The starting design was a 91-residue minibinder that lay against its target, a phosphoglycerate mutase from the Bacteroidota/Chlorobiota group, using two helices and a terminal loop.

Target sequence: MLTTDPTPPEATVLYFVRHGETEYNRKGIVQGSGIDSVLNETGRSQAQRLGRRFAAESIDVVYSSTLVRAKQTADIVTKHLESVERCQLDDLREMSWGVLEGEPPSDTRDSSLEEIKTFWSNGKYGHAVDGGESILDVRERAVRAAQHIVEVEGGRNILAVTHGRFLRVLLASICEDYDLSHMSTLGHSNTCVNRVVYRDGVFRADLLNCTSHLATAA

Starting binder sequence: GPNYRVVLVEQPLRHEAEDGRVYELSYPVAVPLDPDSDDEDQEDDVRSANLDLMDDALNGVRDLALRHGLSKSDHLAMAEELERQFGVVEF

This is the structural model for those sequences.
């Protein structure tokens, strides 16, 4: 006698990646969600290498944030893939850094960043730069985005192109064995790959901050 | 060629863990090819290289923590000190 119950959902595989380099990254200028910068030549090269890496994978859908640097990265990667769906989610956008966006390196800018990081080191995740988002604000939408993707794309392989601070908050918030106190242990190199498996309501990361597609053969 | 060279940090990361042992990690850093220059492209290239090197060093800290079974608290402390020594801010 065979049961007619639905087959349990397959594992959902999510590859969260950071966009390629922008000139603002190279110059040390905070971008946030308010500066809609484009990839520089290095960033486009990184995205091409990322695309070649994922050509060997079975990707069903490519998501990106709505910011241009993430869209450009996703579009370049998608050109290396066959029969892939393409989506955008605003919830995948970078943390808003408010008044610090566009500020070049300076003693004043760096002191402001150190101040907010000190609050976070003390567990004060609700603190934000004036006009910006807190870590808790980003967590709310990061969790919402991850849940949305697994609800819609259950059992599929997803590539999601997003941003550096967003990745640290996302991974620390959803992955088993992590919490927000461990954001600083999570690397976030341009085009880094983080592989997360969702099964039975649990997200587990089995690859973090991988940039093997950027390495030379030496 | 690049506007920087890669050298080992002068003072390795040191951390006294909960198990009473002291762990040290030497890691590469980028320094200016011409330290007397005020060239902004050199400064930008050094900063960009150090972002990549810091991330590599963070992977090294994670690997060390796993190999020695260090607590999450020890791992966090080492990662925070590494980030502080690099002086890297978010971009």
């Amino acid at each position: 006698m065979l049961t007619t119950d639905p087959t349990p959902p397959e594992a959902t595989v999510l590859y969260f990646v950071r966009h390629g380099e922008t000139e603002y990254n190279r110059k040390g200028i905070v971008q946030g969600s308010g500066i809609d910068s484009v990839l520089n030549e290095t960033g486009r090269s990184q995205a091409q290498r990322l695309g070649r890496r994922f050509a060997a994978e079975s990707i069903d859908v490519v998501y990106s944030s709505t910011l241009v640097r993430a869209k450009q990265t996703a579009d370049i990667v998608t050109k290396h893939l066959e029969s892939v769906e393409r989506c955008q989610l605003d919830d995948l956008r970078e943390m808003s850094w408010g008044v610090l966006e566009g500020e070049p390196p300076s003693d004043t800018r760096d002191s402001s960043l150190e101040e907010i990081k000190t609050f976070w080191s003390n567990g004060k995740y609700g603190h934000a730069v004036d006009g910006g988002e807190s870590i808790l604000d980003v967590r709310e939408r990061a969790v919402r985005a991850a849940q949305h993707i697994v609800e819609v794309e259950g059992g599929r392989n997803i590539l999601a192109v997003t941003h550096g601070r967003f990745l640290r908050v996302l991974l620390a918030s959803i992955c088993e064995d992590y919490d927000l106190s461990h954001m600083s242990t999570l690397g976030h190199s341009n085009t880094c790959v983080n592989r997360v498996v969702y099964r039975d309501g649990v997200f587990r990361a089995d690859l973090l901050n991988c940039t093997s597609h950027l390495a030379t053969a030496a | 060629g690049p506007n920087y060279r890669v050298v080992l940090v002068e003072q390795p990361l040191r951390h006294e863990a909960e198990d009473g042992r002291v762990y040290e990690l030497s890691y590469p850093v980028a320094v200016p090819l011409d330290p007397d220059s005020d060239d902004e492209d050199q400064e930008d290239d050094v900063r960009s290289a150090n972002l990549d090197l810091m991330d590599d060093a963070l992977n090294g800290v994670r690997d060390l923590a796993l190999r020695h079974g260090l607590s999450k608290s020890d791992h966090l402390a080492m990662a925070e000190e590494l980030e502080r020594q690099f002086g890297v801010v978010e971009f």

All structures were predicted, and every effect on binding was judged from the modelled interface rather than measured.

On the binder's first helix, Asp41, Asp44 and Asp45 gathered around target Arg26 and Lys27, while binder Asp55 met the target loop from Gly187 to Ser189. The second helix rested on target Ser181, His182 and Thr185. In the terminal loop, binder Glu90 paired with target Arg165 and Arg168. Each step edited the working design, meaning the best binder so far.

## Step 1: binder position 47

The edit was leucine in place of Arg47, a first-helix residue that lay against target Lys27 and hydrogen-bonded to its backbone. Once leucine was introduced, the binder became much weaker in the prediction and could not be placed reliably. Leucine's side chain cannot donate a hydrogen bond, which may have contributed.

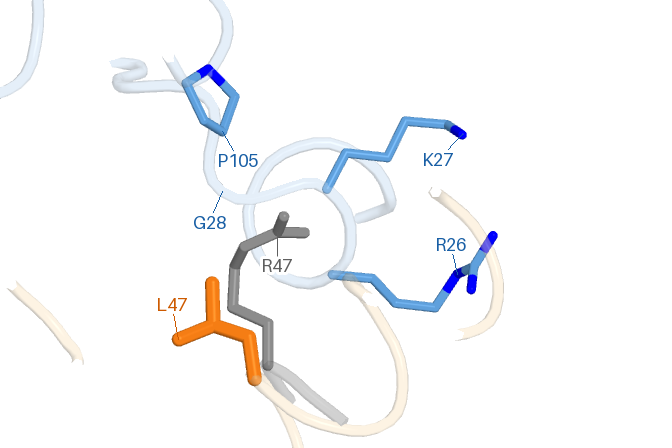
Leucine (orange) in place of binder Arg47 (gray), overlaid on the earlier pose, with target Arg26, Lys27 and Gly28 in blue. Throughout, dashed lines are the polar contacts of just the one model drawn; a bond that most other predictions lack is treated as absent in the text.

## Step 2: binder positions 76 and 83

The second helix received isoleucine in place of Leu76, which touched target Ser181, and lysine in place of Glu83, which formed salt bridges with target Lys117 and Arg168. Together they yielded a far looser predicted binder, with no dependable pose. Lysine probably met repulsion from those positive residues, though this step could not separate the edits.

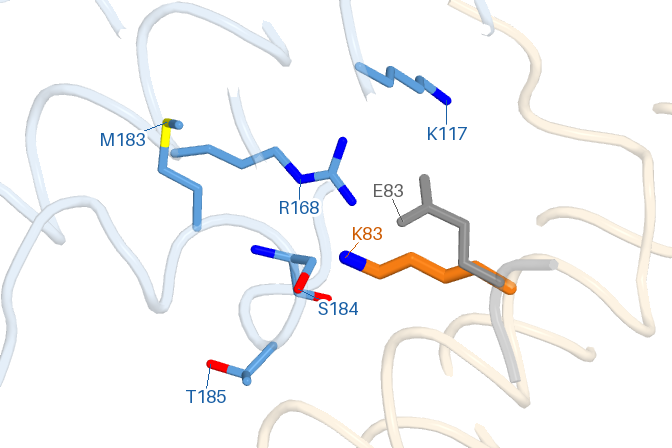
Lysine in place of binder Glu83, overlaid on the earlier pose near target Lys117 and Arg168.

## Step 3: binder positions 41 and 45

Next came serine in place of Asp41 and glutamate in place of Asp45. Both aspartates had formed salt bridges with target Arg26. Relative to the working design, the pair was predicted to bind far worse, and its position was uncertain. Serine removes a charge and glutamate holds one farther out, so either could have disturbed the pairing.

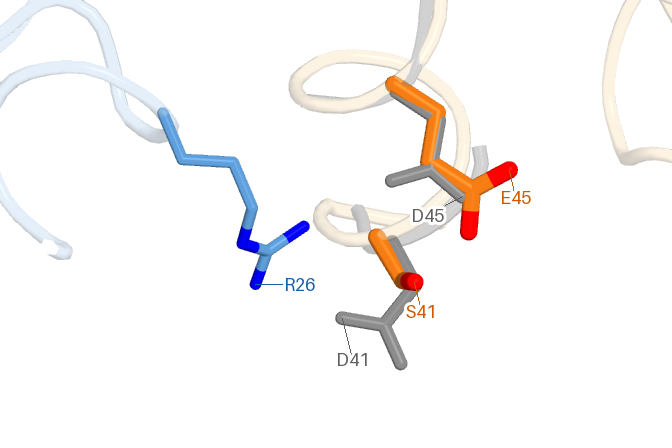
Serine and glutamate in place of binder Asp41 and Asp45, overlaid on the earlier pose beside target Arg26.

## Step 4: binder position 59

This step put tyrosine in place of Asn59, which only grazed target Asn209 from the first helix. The tyrosine variant showed much poorer computed binding. No trustworthy pose emerged, and so faint an original contact explains little, although the ring may have lacked room.

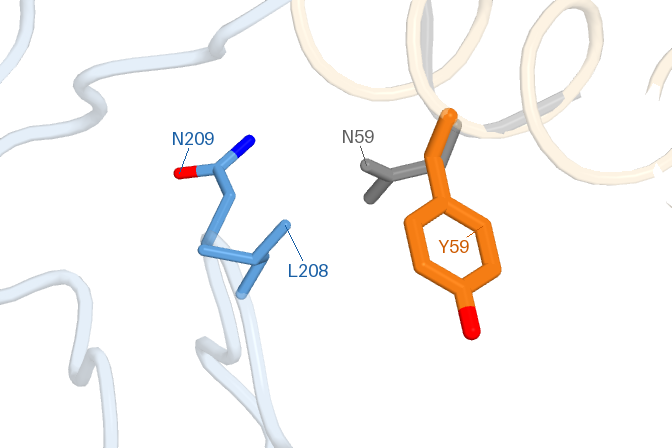
Tyrosine in place of binder Asn59, overlaid on the earlier pose near target Leu208 and Asn209.

## Step 5: binder positions 83 and 91

Glutamine in place of Glu83, the partner of target Lys117 and Arg168, came with proline in place of Phe91. That terminal phenylalanine rested on target Gly28 and Ile29, its backbone hydrogen-bonded to target Arg18 and Asn25. Following these edits, the binder was expected to hold far less tightly, and its placement was unresolved. Proline removes the aromatic ring and constrains the backbone, a plausible cost, but neither edit was isolated.

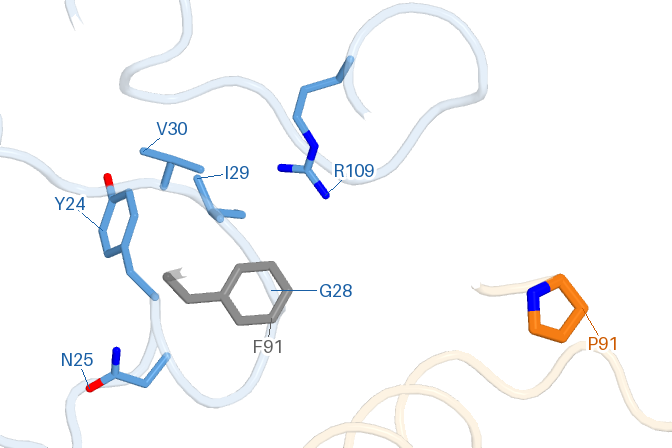
Proline in place of binder Phe91, overlaid on the earlier pose near target Asn25, Gly28 and Ile29.

## Step 6: binder positions 51 and 90

The edits were tyrosine in place of Leu51, which brushed target Asn25, and aspartate in place of Glu90, which lay on target Trp97 and paired with target Arg165 and Arg168. Once both were introduced, predicted binding became weaker. The new contacts could not be read reliably, leaving open whether added bulk on the first helix or a shorter acid in the loop was responsible.

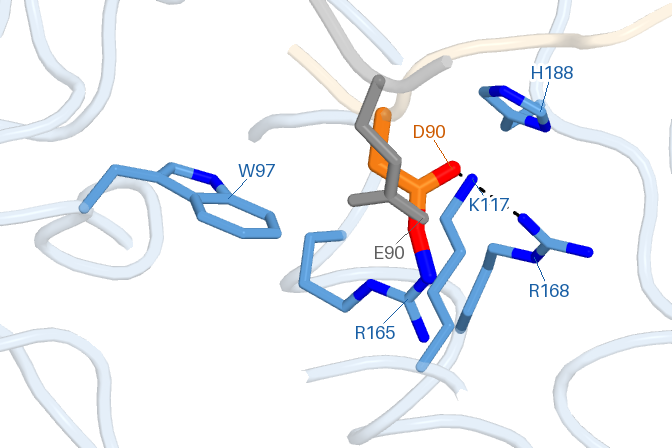
Aspartate in place of binder Glu90, near target Trp97, Arg165 and Arg168.

## Step 7: binder position 76

Isoleucine in place of Leu76, the neighbour of target Ser181, was now tried alone. Applied to this binder, it yielded a much looser predicted complex with no settled arrangement. Isoleucine branches closer to the backbone, which may have fitted poorly as the helix sat in this particular design.

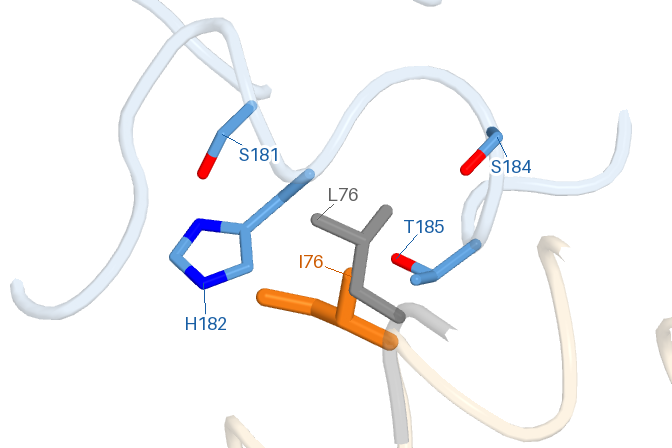
Isoleucine in place of binder Leu76, beside target Ser181 and Thr185.

## Step 8: binder position 83

Lysine in place of Glu83 was also tried alone, changing the residue that bridged target Lys117 and Arg168. Relative to the working design, it was predicted to bind far worse. There was no reliable pose, but charge reversal was evidently enough by itself, probably because it brought like charges together.

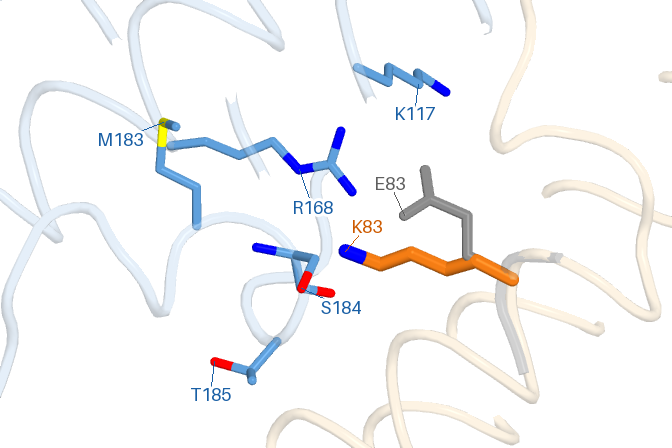
Lysine in place of binder Glu83, overlaid on the earlier pose near target Lys117, Arg168 and Ser184.

## Step 9: binder position 47

This step put lysine in place of Arg47, which hydrogen-bonded to the backbone of target Lys27. The lysine variant showed much poorer modelled binding and could not be positioned with confidence. Since lysine keeps the charge, this result and the leucine one suggest that arginine's reach and hydrogen-bonding geometry mattered.

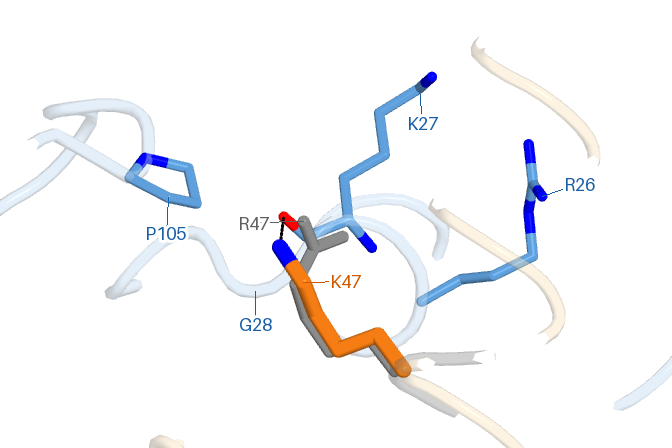
Lysine in place of binder Arg47, beside target Lys27 and Gly28.

## Step 10: binder position 76

Aspartate went in place of Leu76, on the helix face touching target Ser181. Following this edit, the binder was expected to bind far less tightly, and no clear pose formed. A short, charged side chain probably offered less packing surface and was costly to shield from water.

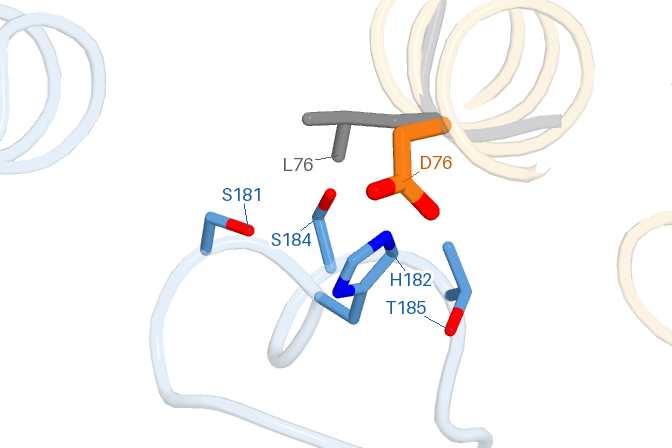
Aspartate in place of binder Leu76, overlaid on the earlier pose near target Ser181 and Thr185.

## Step 11: binder positions 80 and 90

Tyrosine in place of Glu80, which skimmed target Ser121 and Ser184, accompanied histidine in place of Glu90, the partner of target Arg165 and Arg168. Once they were introduced, the binder became much weaker in the model, with its placement in doubt. Histidine cannot supply a negative charge to those arginines, but the bulky tyrosine could also have been responsible.

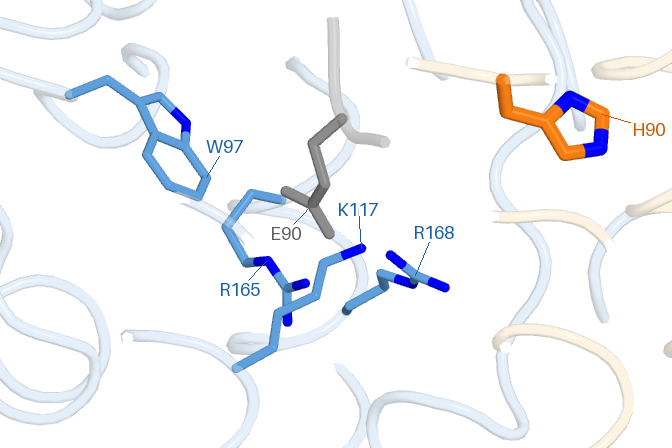
Histidine in place of binder Glu90, overlaid on the earlier pose near target Arg165 and Arg168.

## Step 12: binder position 55

The working design, still the starting sequence, received asparagine in place of Asp55. This first-helix aspartate had touched target Gly187 and Ser189, hydrogen-bonding to that serine's side chain and to the backbone of target His188 and Ser189. The edit yielded a far tighter predicted binder and was carried forward.

Binder Asn55 lay along target Gly187, His188 and Ser189. It gave up the hydrogen bonds to the serine but bonded to both the backbone and side chain of the histidine, while its own backbone bonded to target Asn209. Elsewhere, binder Asn59 settled against target Asn209, and binder Glu83 lost its salt bridge to target Lys117. Asparagine is about the size of aspartate, but it is neutral and can donate hydrogen bonds, so it was probably easier to bury against this loop.

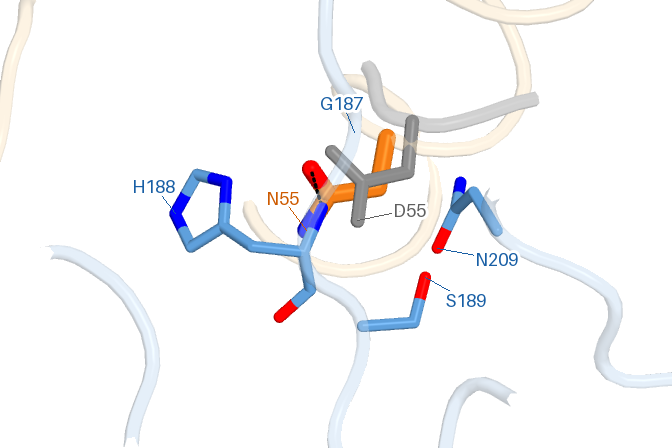
Asparagine in place of binder Asp55, with target Gly187, His188, Ser189 and Asn209.

## Step 13: binder positions 76 and 83

Isoleucine in place of Leu76 was combined with glutamine in place of Glu83. The leucine had touched target Ser181, and the glutamate still paired with target Arg168. Relative to the working design, the combination was predicted to bind better, and both edits were kept.

Binder Ile76 stayed on target Ser181, while binder Gln83 hydrogen-bonded to target Arg168 and the backbone of target Ser184. Binder Glu80 also gained packing and a hydrogen bond with that same Ser184. A neutral polar residue could apparently stand in for the acid. Isoleucine alone had fared badly in step 7, so its effect probably depended on binder Asn55, Gln83 or both, and neither new edit can take sole credit.

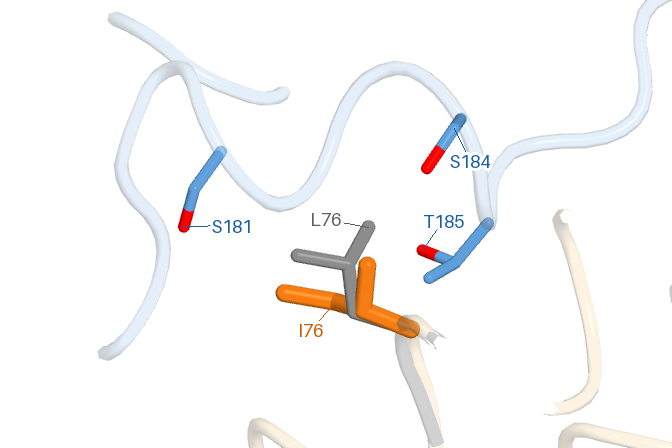
Isoleucine in place of binder Leu76, with target Ser181, Ser184 and Thr185.

## Step 14: binder position 90

The edit was arginine in place of Glu90, which by now lay against target Arg165 and His188 and formed salt bridges with target Arg165 and Arg168. The arginine variant showed much poorer predicted binding and was set aside. It had no dependable pose, but repulsion from the target's arginines was the likely cause.

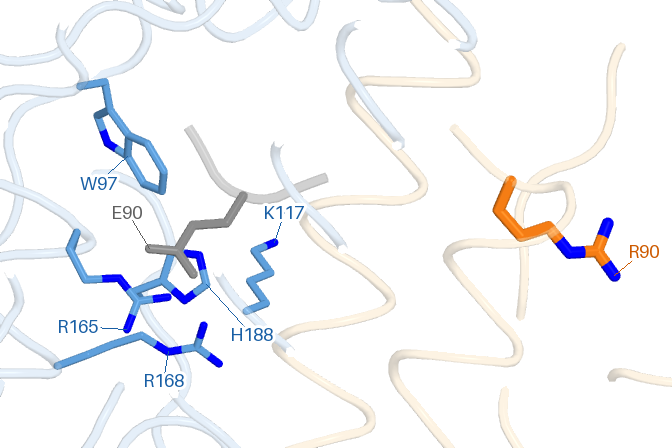
Arginine in place of binder Glu90, overlaid on the earlier pose near target Arg165, Arg168 and His188.

## Step 15: binder position 90

Aspartate in place of Glu90 shortened the side chain that met target Arg165, Arg168 and His188. Following this edit, the binder was expected to bind more tightly, and it became the working design.

Binder Asp90 kept the salt bridge to target Arg168, though not to Arg165. It hydrogen-bonded to target His188 and, through its own backbone, to target Lys117. Binder Val89 gained contact with target Asp110, and binder Phe91 reached target Trp97 while its backbone bonded to target Arg168. In exchange, binder Arg47 stopped packing against target Lys27, and binder Ser48 and Glu80 lost hydrogen bonds to target Glu21 and Ser121, respectively. The shorter acid may have let the whole loop seat more snugly. The loss in step 6 could therefore have reflected the accompanying tyrosine or the earlier sequence.

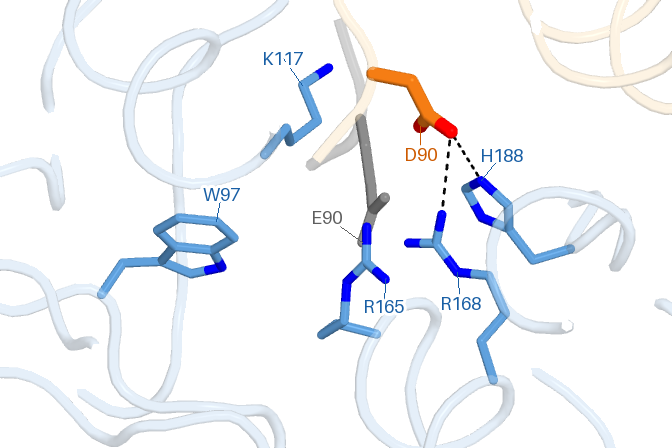
Aspartate in place of binder Glu90, with target Lys117, Arg168 and His188.

## Step 16: binder position 62

Lysine went in place of Arg62, a first-helix residue that leaned on target Leu208 and hydrogen-bonded to its backbone. Once lysine was introduced, predicted binding became much weaker, so arginine stayed. The pose was uncertain, but as at binder position 47, charge alone seemed unable to replace arginine's long reach and flat hydrogen-bonding tip.

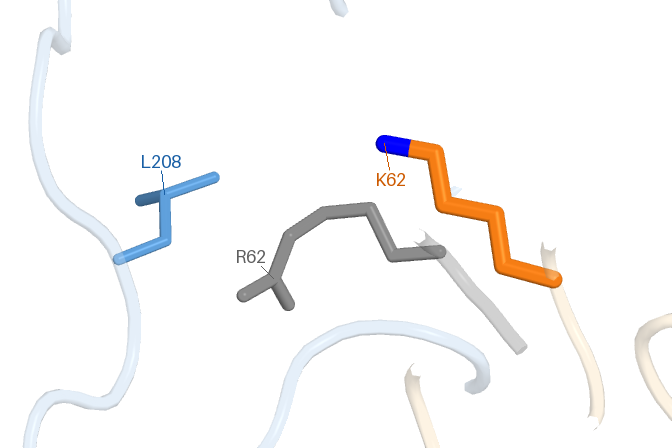
Lysine in place of binder Arg62, beside target Leu208.

## Step 17: binder position 91

This step put arginine in place of Phe91, which now nestled among target Gly28, Val30, Trp97 and Leu113, its backbone bonded to target Arg168. Applied to this binder, the edit yielded a far looser predicted complex and was not kept. No reliable contacts could be assigned, but a charged side chain probably suited this largely hydrophobic patch poorly.

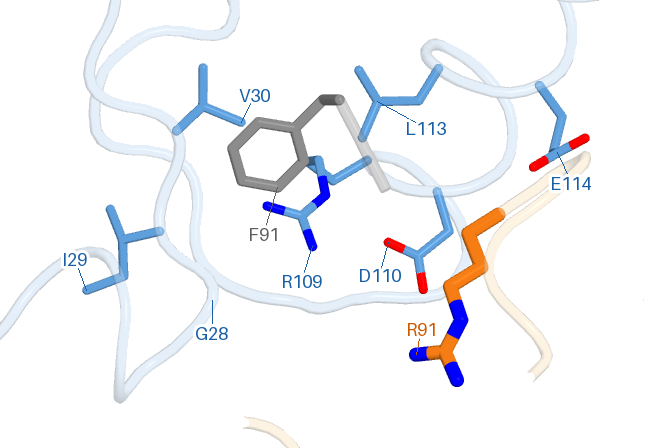
Arginine in place of binder Phe91, overlaid on the earlier pose near target Gly28, Val30 and Leu113.

## What the predictions favored

The best design overall came from step 15. It carried Asn55, Ile76, Gln83 and Asp90, had a confidently modelled interface, and was predicted to bind far better than the start.

Final binder sequence: GPNYRVVLVEQPLRHEAEDGRVYELSYPVAVPLDPDSDDEDQEDDVRSANLDLMNDALNGVRDLALRHGLSKSDHIAMAEELQRQFGVVDF

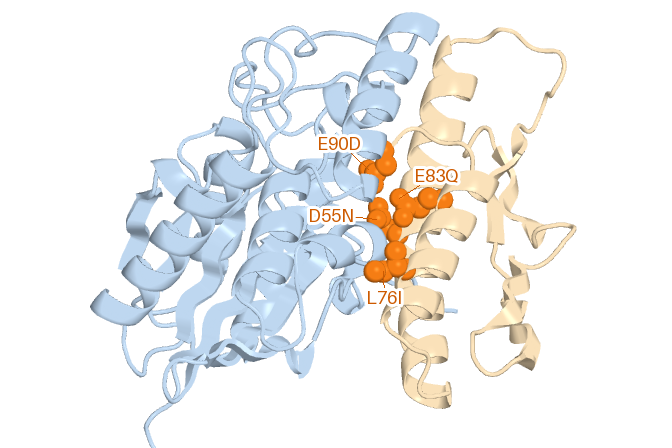
The whole final complex, with the target pale blue, the binder pale orange and the side chains that differ from the start as orange spheres.

On the binder's first helix, the predictions favored a neutral amide at position 55, against the target loop around His188. They also favored keeping the aspartate cluster facing target Arg26, a small polar residue at 59, and arginines at 47 and 62 to reach the target's backbone.

On the second helix, they favored a hydrophobic residue at 76 against target Ser181 and Thr185, and a hydrogen-bonding residue without positive charge at 83. Isoleucine and glutamine served there as a pair, with binder Asn55 already present. In the terminal loop, they favored an acid at 90 beside target Arg168, preferably aspartate in the later design, and phenylalanine at 91 against target Val30, Trp97 and Leu113.

The choices to avoid in the binder, by these predictions, were positive charge at 83, 90 or 91, aspartate at 76, tyrosine at 59, leucine at 47, and lysine as a substitute for arginine at 47 or 62.